Antibody recognition of a DUF4878 domain-containing protein from Bacteroidales

The starting design is an antibody Fv modelled against a DUF4878 domain-containing protein from Bacteroidales. All structures and outcomes here reflect a computational prediction of the interface, and none comes from an experiment.

Target: MTRPTILTWLLSVCMSISVTTSCGTDTQANKEQSKPLPPLITKEQIKEIYSLYIQKDYAAYADEMLSCDDKPESYKRQIAILLEQHATEHAEEEGNVTGFEVNTIKPQANGQAAEVYLNITYANGNTEEIQLLFIHDGLRWRLR

Starting design: VH: QVQLQESGAEVMKPGASVKISCKATGYTSTYLVIEWMKQRPGGGLEYIGEIEIKFGLAYYNEKFKGKATFTADTSSNTAYMQLSSLTSEDSAVYYCARGDFGFDYWGQGTTLTVSS VL: DIELTQSPATLSVTPGDSVSLSCRASQSILALLHWYQQKSHEPPRLLIKYATELHSGIPSRFSGSGSGTDFTLSINSVETEDFGMYFCGQTLDKPLTFGGGTKLEIK

Backbone model:
Amino acid sequence: MTRPTILTWLLSVCMSISVTTSCGTDTQANKEQSKPLPPLITKEQIKEIYSLYIQKDYAAYADEMLSCDDKPESYKRQIAILLEQHATEHAEEEGNVTGFEVNTIKPQANGQAAEVYLNITYANGNTEEIQLLFIHDGLRWRLR
Amino acid sequence: QVQLQESGAEVMKPGASVKISCKATGYTSTYLVIEWMKQRPGGGLEYIGEIEIKFGLAYYNEKFKGKATFTADTSSNTAYMQLSSLTSEDSAVYYCARGDFGFDYWGQGTTLTVSS
Amino acid sequence: DIELTQSPATLSVTPGDSVSLSCRASQSILALLHWYQQKSHEPPRLLIKYATELHSGIPSRFSGSGSGTDFTLSINSVETEDFGMYFCGQTLDKPLTFGGGTKLEIK
């Protein structure tokens, strides 16, 4: 699952996506009719992103990270190497990850961001709770 | 409740080096990023950089490359910042903070005085 | 680097007044703008995170608004304990940056 890297934070650049725009019916200057435009991140979306780390696709995982946008490929390779080193060292202590569950999705910034809590289960039976931050960049949810 | 405890105030001579610590307690996750800030008397906050304690991944503001060096000790959840080749321009209060969630936790500050 | 420009530099008010402090970013920072209060010889204290989210333990007279480039901190009915420095800070991109501050002082 490789996605093209898209432009910088400085420019709100729409990804070139084929197509299906829902034409908004009415956006009036009324209050309250429209909620924050993006739906909150779902458990399925969180699992899709975090599974890249679990599947050891660290390059793809780094592409989901907001902080890697507009960085050279050499920087992204360094991040991927460090992620791999950490995962390998952790697996030597606890064993590989055998499962993870999304516990809590806590909306932030009127639904533009989400604090997410995951429970990770390791082969030795130990568990760990980790905290992730996702933010919507106007096109999709990004790992912060 | 998460707390960040910094090491005590330092008085140093020009040309020396100093190492400031930031210990995190009350934290249940092993994943922690510590940001470091500088504040001169009467001045604003300057971001020096950060370190992720578990991975050892560090980022430095270009302005502070060669001045600051970050290390960490995962077993004690402690981040360290070393400042080298001290000058009077390094006299400031140095804060550590957790910034990924809006700088919601701050250390108490470490005052560094560099004087002859 | 993303510059944050705070205005005014100083705001002189009488307790009971309502005030607004401005923070403008040199480029969009989405909602990753946070507001801090700092009193003499203390670390900054988080007031508002993610532009609009009141931090735990902060009085409801504080509120935040804005997104993108223009942000506002509002204090409804200033109390004597509110005098001090106010900073905005962004966590979108590195280097992380702070505004120069607004001093809120008694008139």

Numbering runs sequentially along each chain and follows no antibody scheme. The Fv rests mainly on the target's strands. Light-chain Leu30 and Leu32 meet target Ile135, while light-chain Tyr50 and heavy-chain Phe101 cover target Leu133. Target Glu115 takes a salt bridge from light-chain Lys49 and a hydrogen bond from the neighbouring Tyr50. To one side, heavy-chain Phe55 and Leu57 lie against target His86 and Leu82. Each step alters the baseline, the best design so far, and is compared with it.

1. Heavy-chain Ser29 to Phe is paired with light-chain Lys94 to Leu. The serine grazes target Glu129 and Ile130, and the lysine has no lasting partner. Predicted binding is improved, and both changes are kept. The Fv shifts, bringing Leu94 lightly against target Ser12 and Ser16, while Phe29 finds no regular contact. Such faint contacts do not explain the gain.

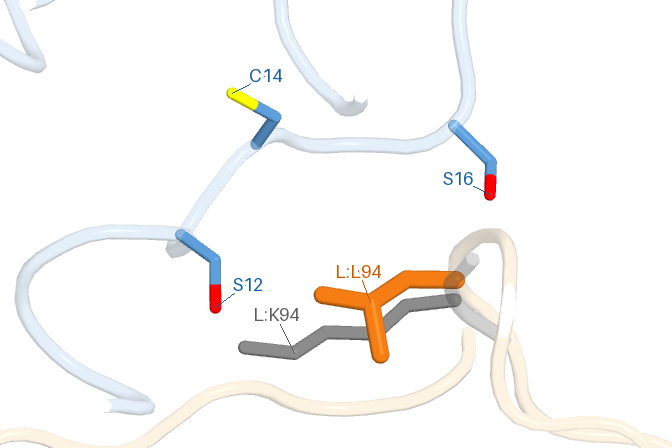
Light-chain Lys94 (gray, overlaid on the new pose) to Leu (orange), with target Ser12, Cys14 and Ser16 in blue. Here and below, any dashes link polar atoms that lie close in one sampled model; only those that persist from model to model count as bonds in the text.

2. Heavy-chain Leu57 to Tyr alters a CDR-H2 residue that brushes target Leu10 and Leu82. The change is expected to enhance affinity and joins the baseline. The tyrosine skims target Leu82, Gln85, His86 and Glu89, and heavy-chain Phe101 trades target Gln131 for Arg144. A longer side chain may reach this helical surface more easily.

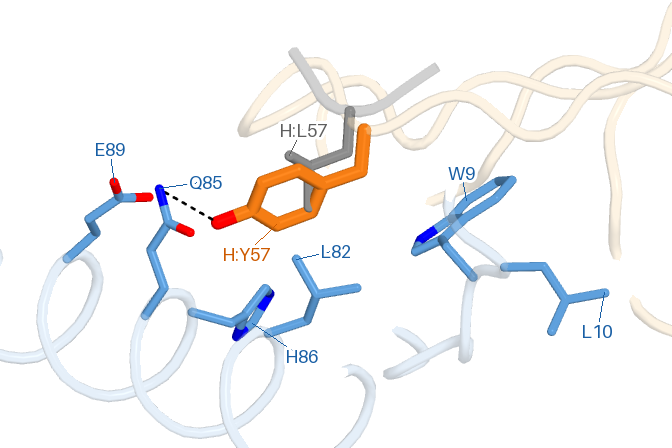
Heavy-chain Leu57 to Tyr, with target Leu82, Gln85, His86 and Glu89.

3. Heavy-chain Phe55 to Leu accompanies light-chain Leu32 to Phe. The original phenylalanine lies against target His86 and Glu89, the original leucine against target Ile135 and Arg144. A large predicted loss follows, and the baseline stands. The variant cannot be placed reliably, so either a missing ring at the helix or crowding at the strand could be responsible.

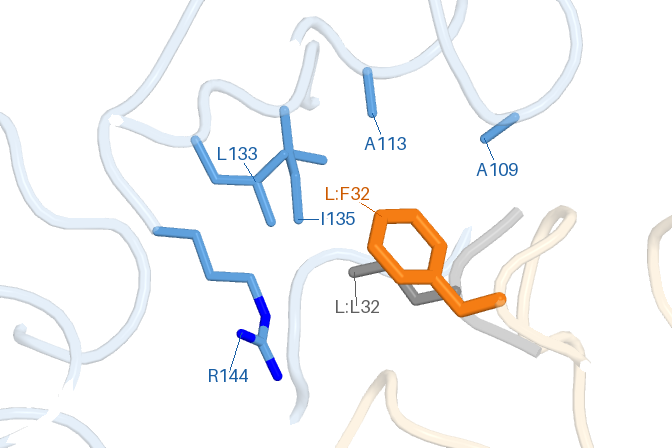
Light-chain Leu32 to Phe, with target Leu133, Ile135 and Arg144.

4. The light-chain changes are Leu30 to Tyr and Glu53 to Asp. The leucine touches target Ile135 and Asp137, while the glutamate meets target Gln108 and hydrogen-bonds to the Ala109 backbone. The pair is predicted to be beneficial and is carried forward. Tyr30 retains the leucine's partners and adds target Leu66, and Asp53 preserves the backbone bond. The ring plausibly spans more hydrophobic surface, though its contribution is not isolated.

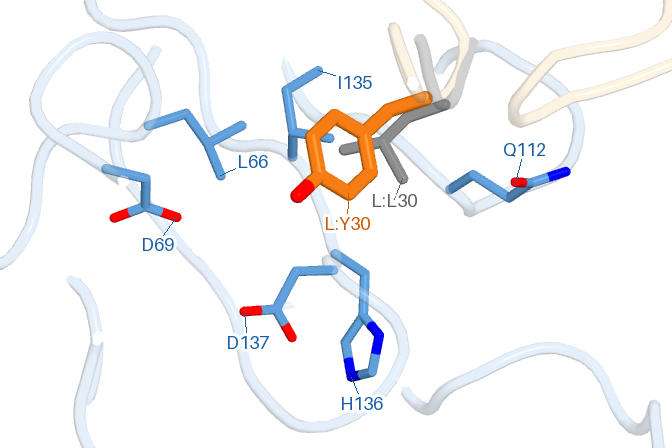
Light-chain Leu30 to Tyr, with target Leu66, Ile135 and Asp137.

5. Heavy-chain Tyr31 to Thr comes with light-chain Leu32 to Gly. The tyrosine rests on target Arg3 and Pro4, the leucine on target Ile135. Predicted binding is sharply reduced, and neither change is kept. No dependable arrangement emerges. Both changes remove contacting bulk, and glycine may also loosen CDR-L1.

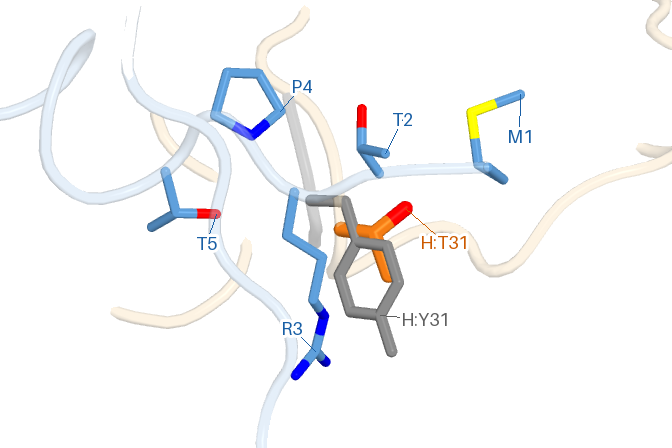
Heavy-chain Tyr31 to Thr, with target Arg3, Pro4 and Thr5.

6. Heavy-chain Ala58 to Tyr and Tyr59 to Lys alter neighbours in CDR-H2. Only Tyr59 engages the target, at Val13 and Ser16. The pair is predicted to be roughly neutral and is set aside. Lys59 still reaches target Val13, and Tyr58 gains no partner, suggesting that a ring matters little at either position.

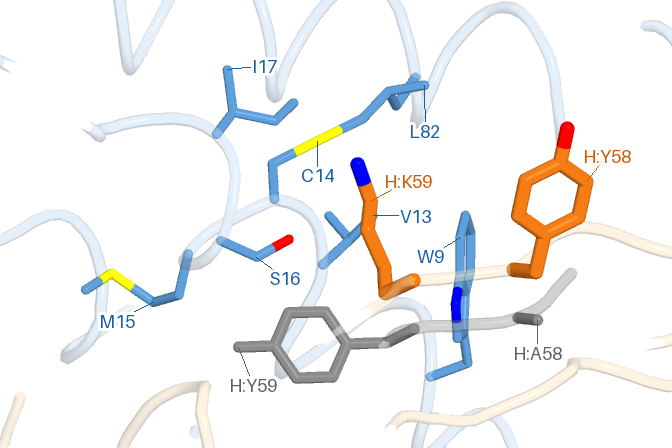
Heavy-chain Ala58 to Tyr and Tyr59 to Lys, with target Val13, Met15 and Ser16.

7. Heavy-chain Phe55 to Tyr adds a hydroxyl to the ring lying on target His86. Predicted binding is essentially unchanged, so phenylalanine stays. The tyrosine makes the same contact, which suggests that the shared ring does the work.

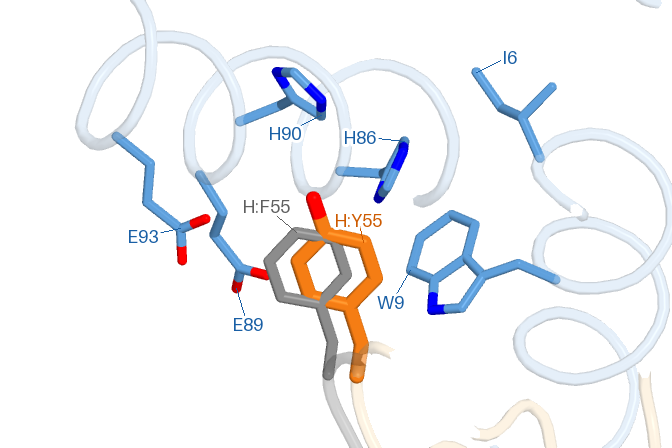
Heavy-chain Phe55 to Tyr, with target His86, Glu89 and His90.

8. Heavy-chain Glu52 to Lys is combined with light-chain Leu32 to Ile. The glutamate has no consistent partner, and the leucine contacts target Ile135. Little effect on affinity is expected, and the baseline is retained. In a shifted pose, Lys52 hydrogen-bonds to the backbone of target Thr8 and lies along Leu11 and Ser12, while Ile32 keeps the leucine's contact. Light-chain contacts with target Leu66 and Ser12 disappear, perhaps cancelling the additions.

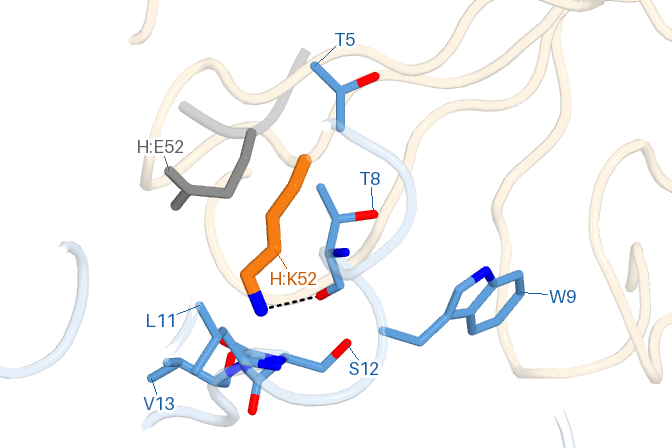
Heavy-chain Glu52 to Lys, with target Thr8, Leu11 and Ser12.

9. Heavy-chain Tyr57 to Met replaces a side chain that now hydrogen-bonds to target Glu89. Predicted binding is about the same, and tyrosine remains. The methionine settles against target Met15, so a nonpolar contact may compensate for the polar one.

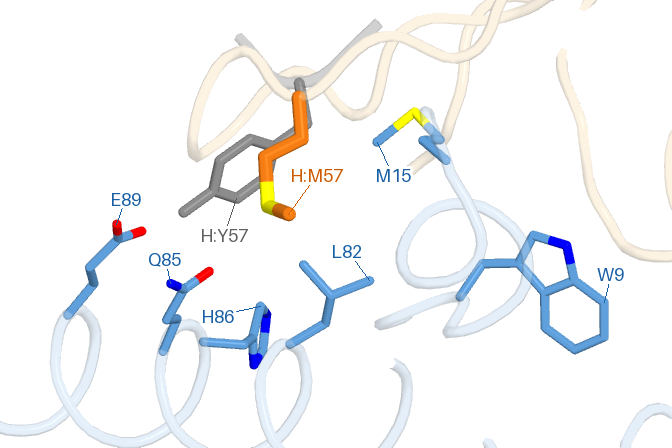
Heavy-chain Tyr57 to Met, with target Met15, His86 and Glu89.

10. Light-chain Tyr50 to Trp enlarges a CDR-L2 residue that sits among target Gln108, Ala109 and Leu133 and hydrogen-bonds to Glu115. The change is predicted to impair binding severely and is discarded. Tryptophan keeps the other partners but loses target Glu115. The Fv also moves, and heavy-chain Phe101 parts from target Arg144. The indole probably cannot place a hydrogen-bond donor where the tyrosine holds its hydroxyl.

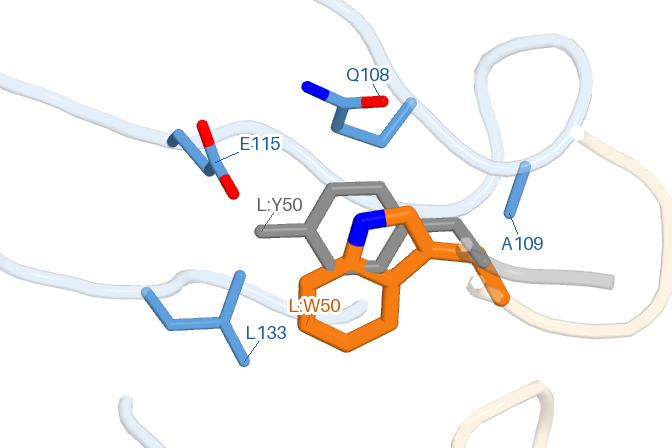
Light-chain Tyr50 to Trp, with target Gln108, Ala109, Glu115 and Leu133.

11. Heavy-chain Lys54 to Glu is made alongside light-chain Leu92 to Glu. The lysine lies near the similarly charged target Arg3, and the leucine touches target Leu66. The result is a large predicted loss, and both are dropped. Glu54 forms a salt bridge with target Arg3, and Glu92 makes a backbone hydrogen bond with target Arg144. These favorable-looking contacts leave the loss unexplained, though putting a charge where leucine met a hydrophobic surface may be costly.

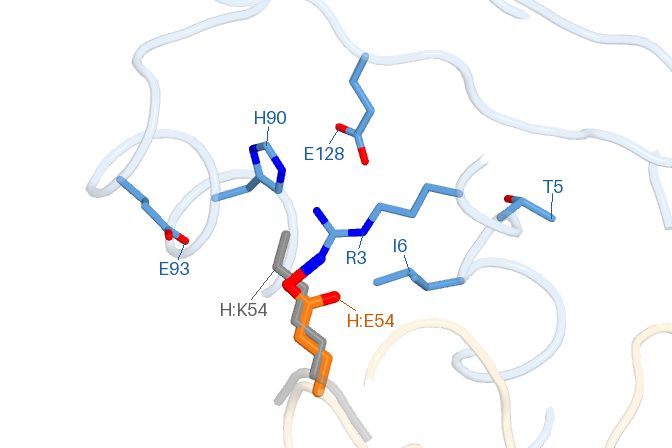
Heavy-chain Lys54 to Glu, with target Arg3, Glu93 and Glu128.

12. Heavy-chain Glu52 to Leu and Ala58 to Thr replace residues without persistent target contacts. Together they give a predicted gain and enter the baseline. Leu52 only brushes target Leu7, and Thr58 stays unengaged, but the pose adjusts and heavy-chain Tyr57 hydrogen-bonds to target His86. The benefit may be indirect, arising from how CDR-H2 is seated.

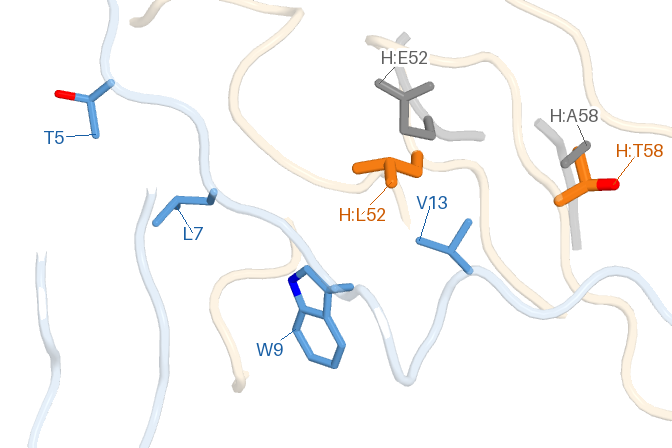
Heavy-chain Glu52 to Leu and Ala58 to Thr, with target Leu7, Trp9 and Val13.

13. Heavy-chain Phe101 to Trp is paired with light-chain Ser28 to Leu. The CDR-H3 phenylalanine nestles among target Trp9, Gln131, Leu133 and Arg144, whereas the serine has no stable contact. The step is predicted to be about neutral and is not adopted. With the Fv repositioned, Trp101 loses target Trp9, keeps Leu133 and Arg144, and hydrogen-bonds to Gln131, apparently an even exchange. Leu28 finds no partner.

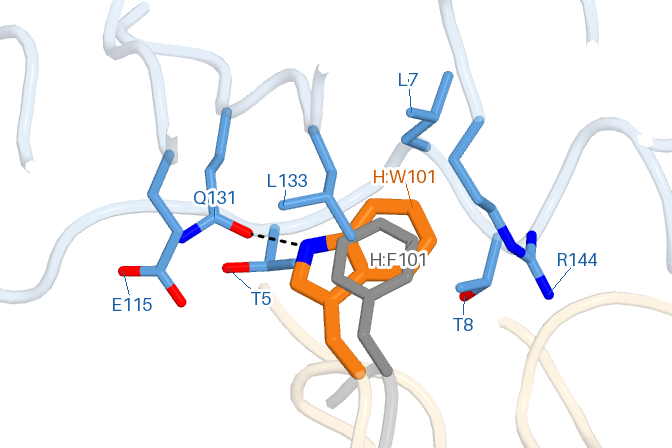
Heavy-chain Phe101 to Trp, with target Gln131, Leu133 and Arg144.

14. Heavy-chain Phe55 to Asn accompanies light-chain Tyr50 to Leu. The phenylalanine covers target His86 and His90, and the tyrosine engages target Gln108, Ala109, Glu115 and Leu133. The pair is expected to reduce affinity greatly and is rejected. The pose shifts, Asn55 only grazes target His86, and heavy-chain Tyr57 loses its bond to that histidine. Leu50 gives up target Ala109 and Glu115. Weakening of either patch could account for the loss.

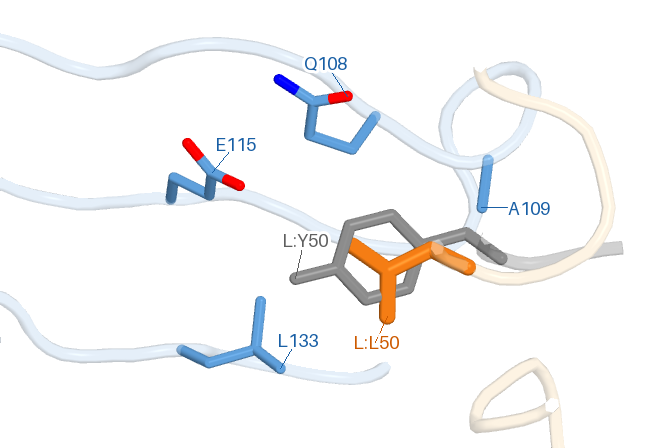
Light-chain Tyr50 to Leu, with target Gln108, Ala109, Glu115 and Leu133.

15. Light-chain Tyr30 to Leu and Asp53 to Glu restore the starting residues. The tyrosine spans target Leu66, Ile135 and Asp137, and the aspartate bonds to the backbone of target Ala109. The reversal is predicted to be strongly deleterious, so the baseline holds. The Fv has no well-defined placement. Since earlier designs accommodate these residues, the present arrangement may have come to depend on Tyr30, Asp53 or both.

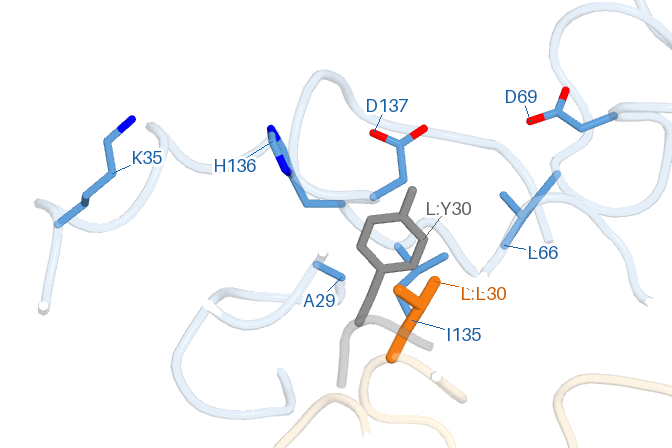
Light-chain Tyr30 to Leu, with target Leu66, Ile135 and Asp137.

16. Heavy-chain Glu50 to Arg is combined with light-chain Tyr50 to Trp. The glutamate lacks a regular partner, while the tyrosine bonds to target Glu115 beside Gln108, Ala109 and Leu133. Predicted binding is much reduced, and neither is retained. In an altered pose, Arg50 skims target Trp9 and Ser12, and Trp50 moves onto target Ala113, Leu133 and Ile135. Step 10 suggests that the tryptophan alone could cause such a loss.

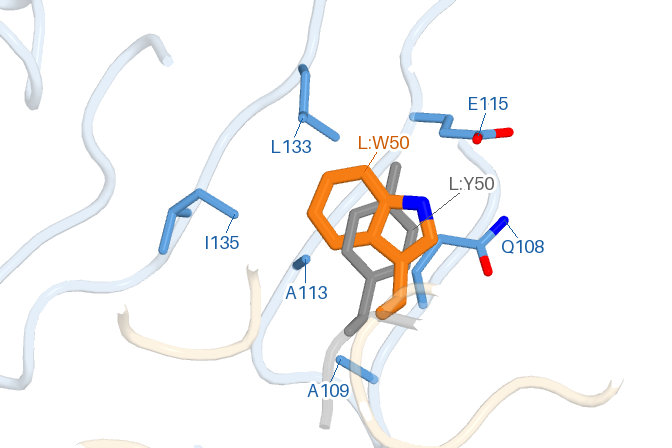
Light-chain Tyr50 to Trp, with target Ala113, Glu115, Leu133 and Ile135.

17. Light-chain Ala31 to Val comes with light-chain Leu96 to Phe. The alanine just reaches target Ala109, and the leucine has no sustained contact. The pair is predicted to improve binding and is kept. As the Fv resettles, Val31 fits against target Ala109 and Gln112, and Phe96 meets target Trp9. Either larger side chain may help by filling space at the interface.

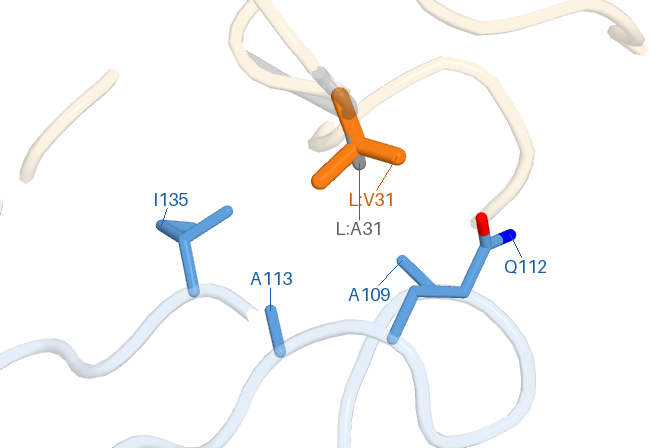
Light-chain Ala31 to Val, with target Ala109, Gln112 and Ala113.

The design from step 17 is the best overall, with a confidently modelled interface and a large predicted gain over the start. It carries heavy-chain Phe29, Leu52, Tyr57 and Thr58, and light-chain Tyr30, Val31, Asp53, Leu94 and Phe96.

Final design: VH: QVQLQESGAEVMKPGASVKISCKATGYTFTYLVIEWMKQRPGGGLEYIGEILIKFGYTYYNEKFKGKATFTADTSSNTAYMQLSSLTSEDSAVYYCARGDFGFDYWGQGTTLTVSS VL: DIELTQSPATLSVTPGDSVSLSCRASQSIYVLLHWYQQKSHEPPRLLIKYATDLHSGIPSRFSGSGSGTDFTLSINSVETEDFGMYFCGQTLDLPFTFGGGTKLEIK

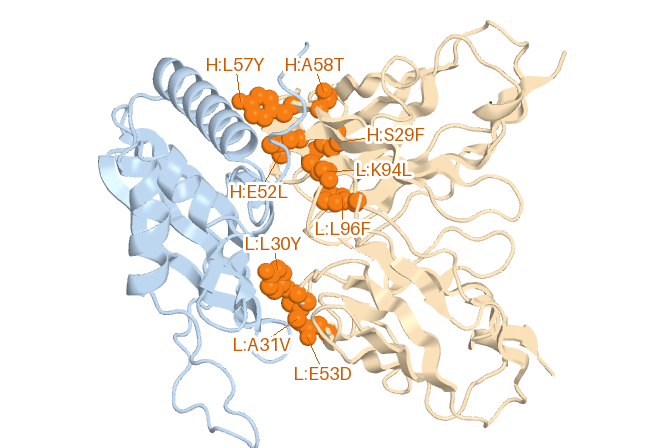
The final complex, with the target in pale blue, the antibody in pale orange and side chains that differ from the start as orange spheres.

The predictions favor hydrophobic cover over the target's strands, held by well-placed polar groups. The clearest preference is for light-chain Tyr50, which covers target Leu133 and joins light-chain Lys49 in engaging target Glu115. Around target Ile135 and Leu66, the favored light-chain set is Tyr30, Leu92 and a medium aliphatic residue at 32, with Val31 and Asp53 meeting target Ala109 nearby. Heavy-chain position 101 accepts Phe or Trp against target Leu133 and Arg144, and light-chain Phe96 adds a ring beside target Trp9. At the target helix bearing His86, heavy-chain position 55 suits Phe or Tyr, and position 57 suits Tyr or Met.

The predictions argue most directly against tryptophan at light-chain position 50. Paired changes also caution against leucine there, Phe or Gly at light-chain 32, removal of the rings at heavy-chain 55 or light-chain 30, and glutamates at heavy-chain 54 and light-chain 92. A new salt bridge or hydrogen bond does not ensure a predicted gain when established contacts are given up along with it.